# An antibody Fv at the surface of IF-1

The starting design was an antibody Fv modelled against bacterial translation initiation factor IF-1, with both chains gathered around one target loop.

Target sequence: MEVTGVVDEALPNALFRVRLGDGQAVLAHVPAAQRLRFVKLLPGARVTVELSQFDHTRGRILRQLK

Starting design: VH: DVQLVESGGGLVQPGGSRKLSCSASGFTFSTSGFHWVRQAPEKGLEWVAYIYTSGSSIYYADTVKGRFTISRDDPKNTLFLQMTSLRSEDTAMYYCVRPYISPNGKFSIFWGQGTTLTVSS VL: DIVMTQATSSVPVTPGESVSISCRSSKSLDDDWFGTQLYWFLQRPGQSPQLLIYRASTRYSGVPDRFSGSGSGTAFTLTISRLEAEDVGVYYCMQGLEFPSTFGAGTKLELK

All structures and changes in binding were predicted computationally, and none was confirmed by measurement. Numbering runs sequentially along each chain.

The target loop ran from S52 to R58. Its Q53 and F54 sat between the antibody chains, while its D55 formed a salt bridge with light-chain R55. On one side, CDR-L1 lay against the target strands around R60. On the other, CDR-H2 tyrosines covered the target's N-terminus. Each variant was built on the best design so far, called the baseline.

## CDR-H3 and the light-chain loops

Heavy-chain I101Y/I109R with light-chain G96A/S101T was predicted to weaken binding greatly. Heavy-chain I101 had rested against target H56 and T57, but tyrosine only grazed T57. Arginine at heavy-chain 109 lost the contact with target F54, and the light-chain positions lost backbone hydrogen bonds to target S52 and Q53. A charge probably suited the surroundings of F54 poorly, though no mutation was isolated.

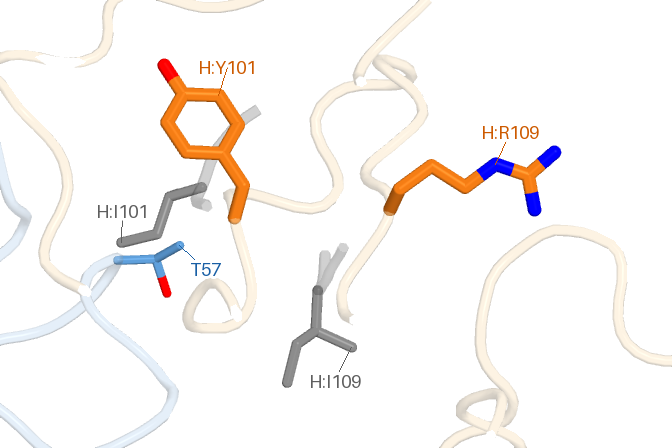
Heavy-chain I101Y/I109R near target T57, with the old binder laid onto the new pose, old side chains gray, new ones orange and target residues blue. These views use one predicted model apiece and draw its polar contacts as dashes; the description keeps to bonds found in a majority of the models.

Light-chain W33S underperformed in silico. Tryptophan had spread across target L15, L27, A28, H29 and R58. Serine hydrogen-bonded to target H29 and R60 instead, which apparently could not replace a broad ring covering partly hydrophobic surface.

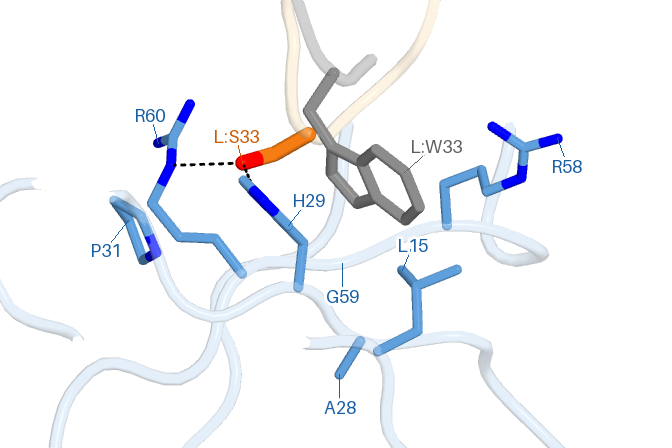
Light-chain W33S beside target L15, H29, R58 and R60.

Light-chain S101F was predicted to strengthen binding and became the baseline. Phenylalanine gave up serine's hydrogen bonds to target Q53 but stayed against both Q53 and F54. Elsewhere, heavy-chain H35 and W47 lost target Q53, while heavy-chain Y52 gained target M1 and H56. The ring plausibly filled the space beside F54 well enough to outweigh the lost polar contacts.

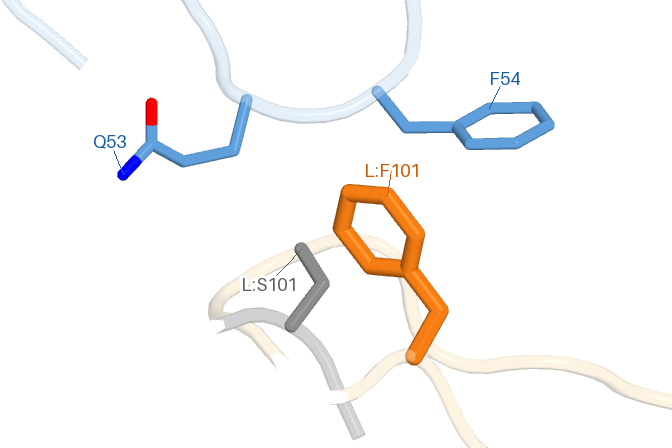
Light-chain S101F beside target Q53 and F54.

## The flanks of the central loop

Heavy-chain Y59K/I101F with light-chain Y39L/L97A was expected to reduce affinity sharply. The new phenylalanine reached target Q24 and T57 as well as H56. However, lysine lost the tyrosine's contact with target M1, and light-chain L39 could not keep the hydrogen bond to target D55. Light-chain 97 remained marginal, while the salt bridge from light-chain D32 to target R60 disappeared. Together, the losses seemed to outweigh the added contact.

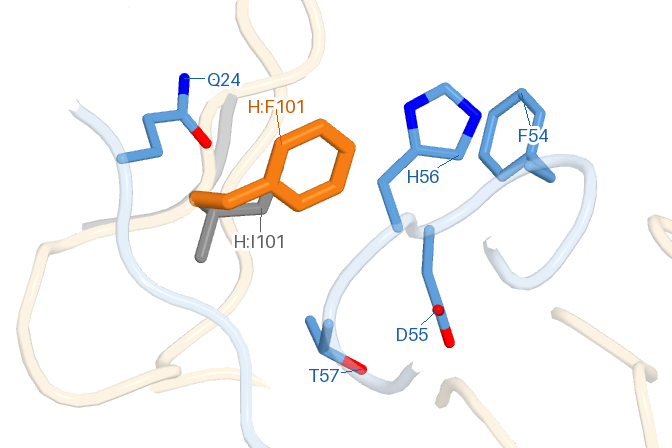
Heavy-chain I101F among target Q24, D55, H56 and T57.

Heavy-chain S30L with light-chain F34I/F99L/F101W fell far below the baseline in silico. Heavy-chain S30 had made no lasting contact, but the light-chain rings had: F34 with target E50–S52 and R58–R60, F99 with target Q53, and F101 with target Q53 and F54. The variant could not be placed reliably, so its contacts offered no explanation.

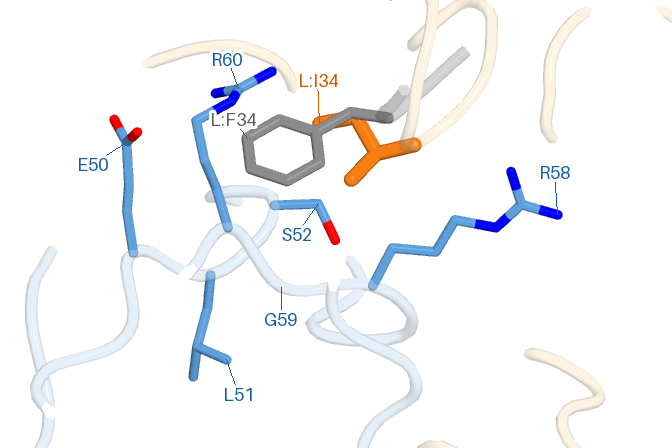
Light-chain F34I laid onto the earlier design's pose, near target E50–S52 and R58–R60.

## CDR-H2, CDR-H3 and CDR-L3

Heavy-chain Y52N was predicted to diminish binding. Tyrosine had spanned target M1, V3 and H56, whereas asparagine only brushed M1. Heavy-chain S57 and Y59 also lost hold of that methionine. A short polar side chain was probably a poor match for this largely nonpolar patch.

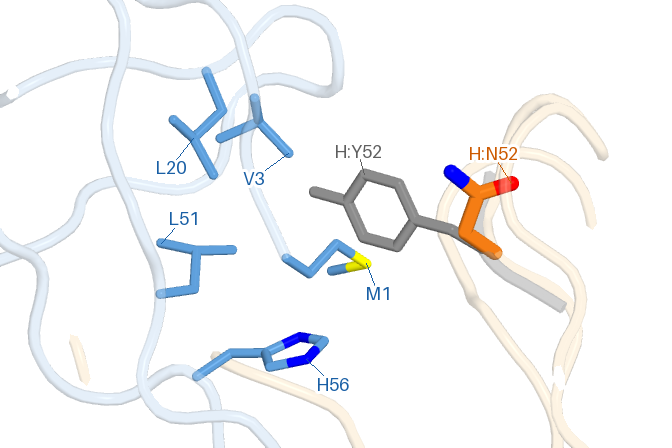
Heavy-chain Y52N near target M1, V3 and H56.

Heavy-chain P99L/I101T/I109L with light-chain F99W was expected to enhance affinity, and all four joined light-chain S101F in the baseline. Where proline had made no stable contact, heavy-chain L99 met target D55 and H56. Heavy-chain T101 kept target H56, reached T57 and hydrogen-bonded to the D55 backbone, something an isoleucine side chain cannot do. Heavy-chain L109 and light-chain W99 retained target F54 and Q53, respectively, and heavy-chain Y50 gained a hydrogen bond to target H56. A closer fit around D55 and H56 may explain the gain, but the credit belonged to the group.

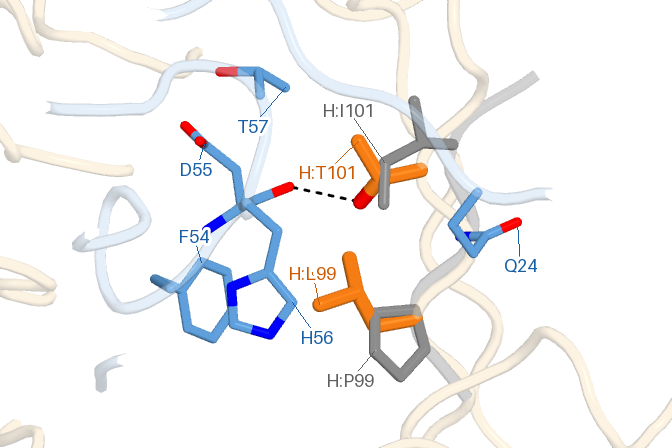
Heavy-chain P99L/I101T beside target Q24 and F54–T57.

## The light-chain face and the cleft between chains

Light-chain F34G was predicted to weaken binding severely. The ring had lain across target E50–S52 and R58–R60, and glycine kept no steady contact there. Light-chain D31 also lost its salt bridge to target R60, suggesting that the ring both covered the target and helped position CDR-L1.

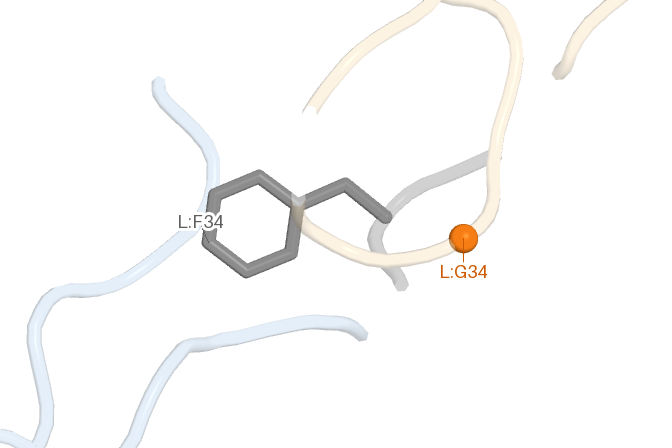
Light-chain F34G, with the old binder laid onto the new pose.

Light-chain F101W underperformed by a wide margin in silico. Tryptophan kept target F54 and hydrogen-bonded to Q53, but heavy-chain H35 lost target F54 and heavy-chain Y50 lost target H56. The site had favored phenylalanine over serine, yet the larger indole apparently disturbed its neighbors.

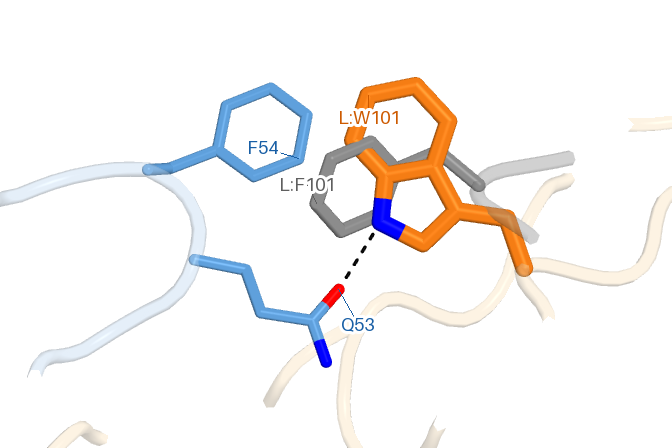
Light-chain F101W beside target Q53 and F54.

Heavy-chain H35F/L109A with light-chain R55Y/L97Y was expected to reduce affinity greatly. Both heavy-chain residues had bordered target F54. Light-chain R55 had paired with target D55 and hydrogen-bonded to T57, while light-chain L97 only skimmed target Q53. Losing the charge pair and reshaping the F54 pocket were plausible costs, but no dependable structure emerged to show this.

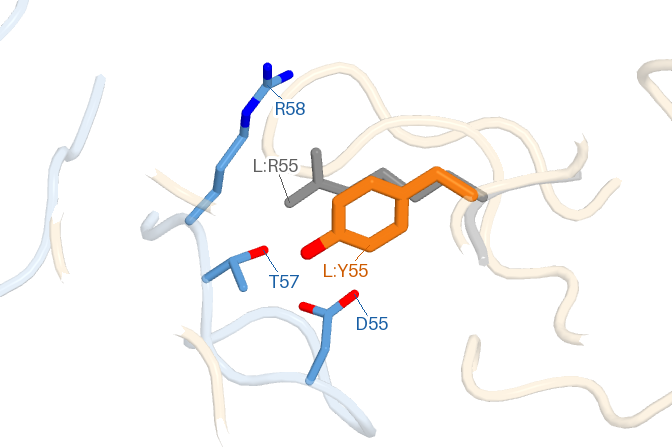
Light-chain R55Y laid onto the earlier design's pose, near target D55, T57 and R58.

For heavy-chain S54R/P103I with light-chain F34R/W99S, the prediction was much weaker binding. The heavy-chain positions had been peripheral, whereas light-chain W99 had contacted target Q53 and light-chain F34 had lain against target R58 and R60. Those arginines might repel another one, although the variant's placement was too uncertain to tell.

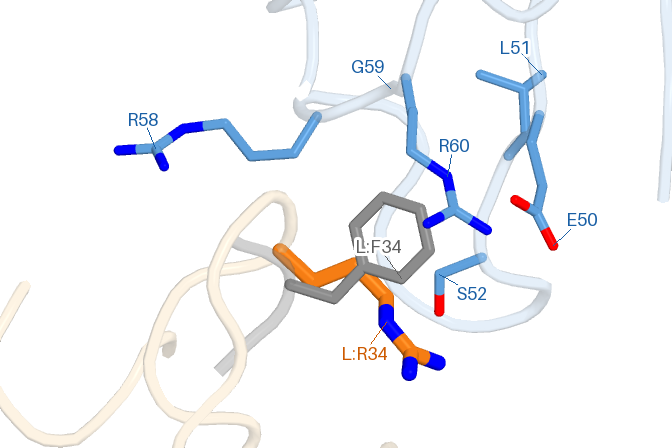
Light-chain F34R near target E50, R58 and R60.

Light-chain Y39L, this time alone, was predicted to diminish binding. Leucine preserved the contact with target F54 but lost the hydrogen bond to target D55. Heavy-chain H35 and light-chain W99 also lost their contacts with the target loop. Tyrosine's reach and hydroxyl therefore seemed to matter beyond its hydrophobicity.

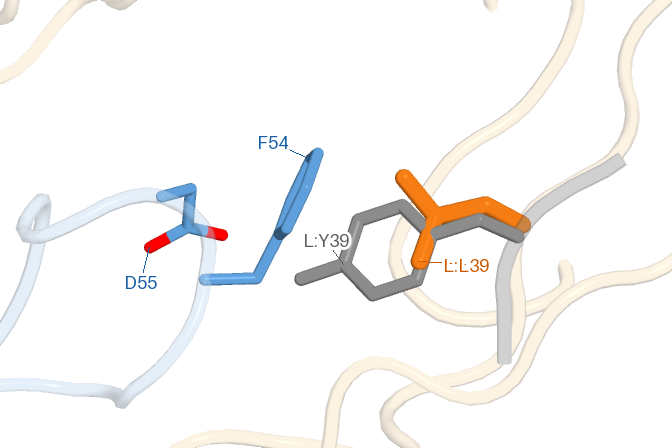
Light-chain Y39L beside target F54 and D55.

## Around target H56 and R60

Heavy-chain Y50L/Y100F with light-chain F34I/F101L heavily underperformed in silico. Heavy-chain Y100 had no persistent contact, but heavy-chain Y50 had hydrogen-bonded to target H56, and both light-chain rings had rested on the target. Branched side chains may have filled these aromatic sites poorly. Without a trustworthy pose, the cause remained open.

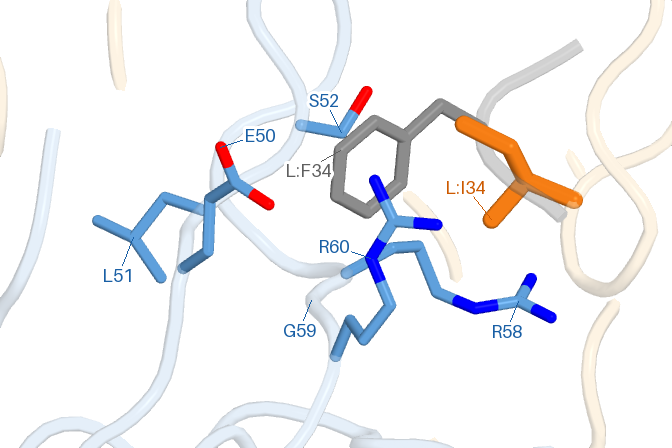
Light-chain F34I near target E50–S52 and R58–R60.

Light-chain D31W was expected to reduce affinity. It traded a salt bridge with target R60 for contact with target E50, S52 and Q53. At this spot, complementary charge appeared to be worth more than extra covered surface.

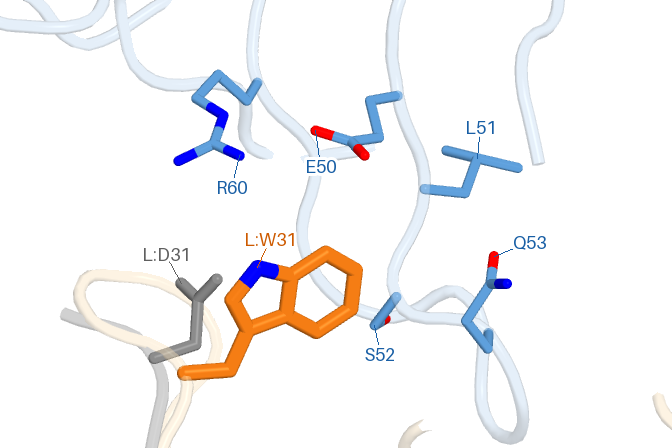
Light-chain D31W among target E50, S52, Q53 and R60.

Heavy-chain Y50L/L109M with light-chain R55K/F101W was predicted to weaken binding drastically. The replaced residues had lined the target loop from Q53 to T57, and their successors could not be positioned with confidence. Light-chain F101W had already been costly alone, so it probably contributed.

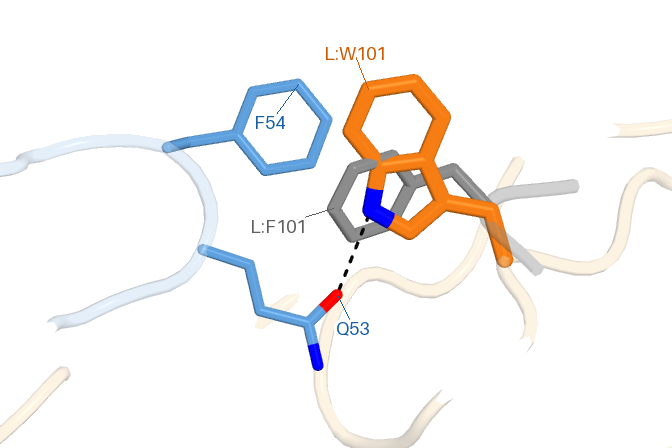
Light-chain F101W, as part of this combination, near target Q53 and F54.

## The whole interface

The best design carried heavy-chain P99L/I101T/I109L and light-chain F99W/S101F. It far outperformed the starting design in silico, and its interface was modelled with confidence.

Final design: VH: DVQLVESGGGLVQPGGSRKLSCSASGFTFSTSGFHWVRQAPEKGLEWVAYIYTSGSSIYYADTVKGRFTISRDDPKNTLFLQMTSLRSEDTAMYYCVRLYTSPNGKFSLFWGQGTTLTVSS VL: DIVMTQATSSVPVTPGESVSISCRSSKSLDDDWFGTQLYWFLQRPGQSPQLLIYRASTRYSGVPDRFSGSGSGTAFTLTISRLEAEDVGVYYCMQGLEWPFTFGAGTKLELK

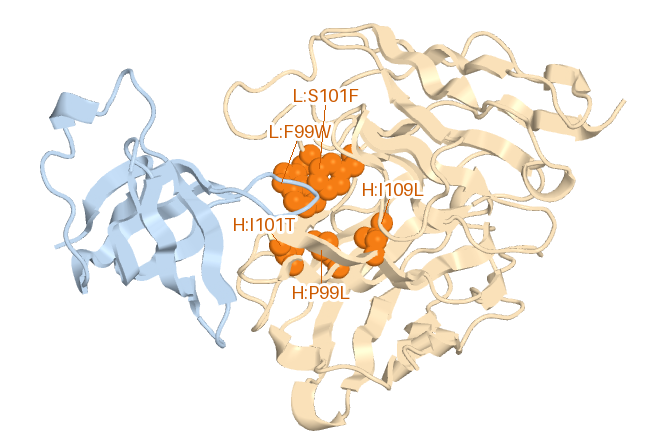
The final complex, with the target pale blue, the binder pale orange and side chains that differ from the start as orange spheres.

The predictions favored a snug, mostly nonpolar pocket around target F54, with phenylalanine at light-chain 101 and an aliphatic residue at heavy-chain 109. Target D55 and H56 suited polar partners: light-chain Y39 and R55, and heavy-chain Y50 and T101, with heavy-chain L99 alongside. Of that second group, only Y39 was tested alone.

On the flanks, the predictions favored aromatic rings at light-chain 33 and 34 and heavy-chain 52, plus an acid at light-chain 31 facing target R60. They argued against shrinking those rings, trading that salt bridge for bulk, or enlarging light-chain 101 to tryptophan.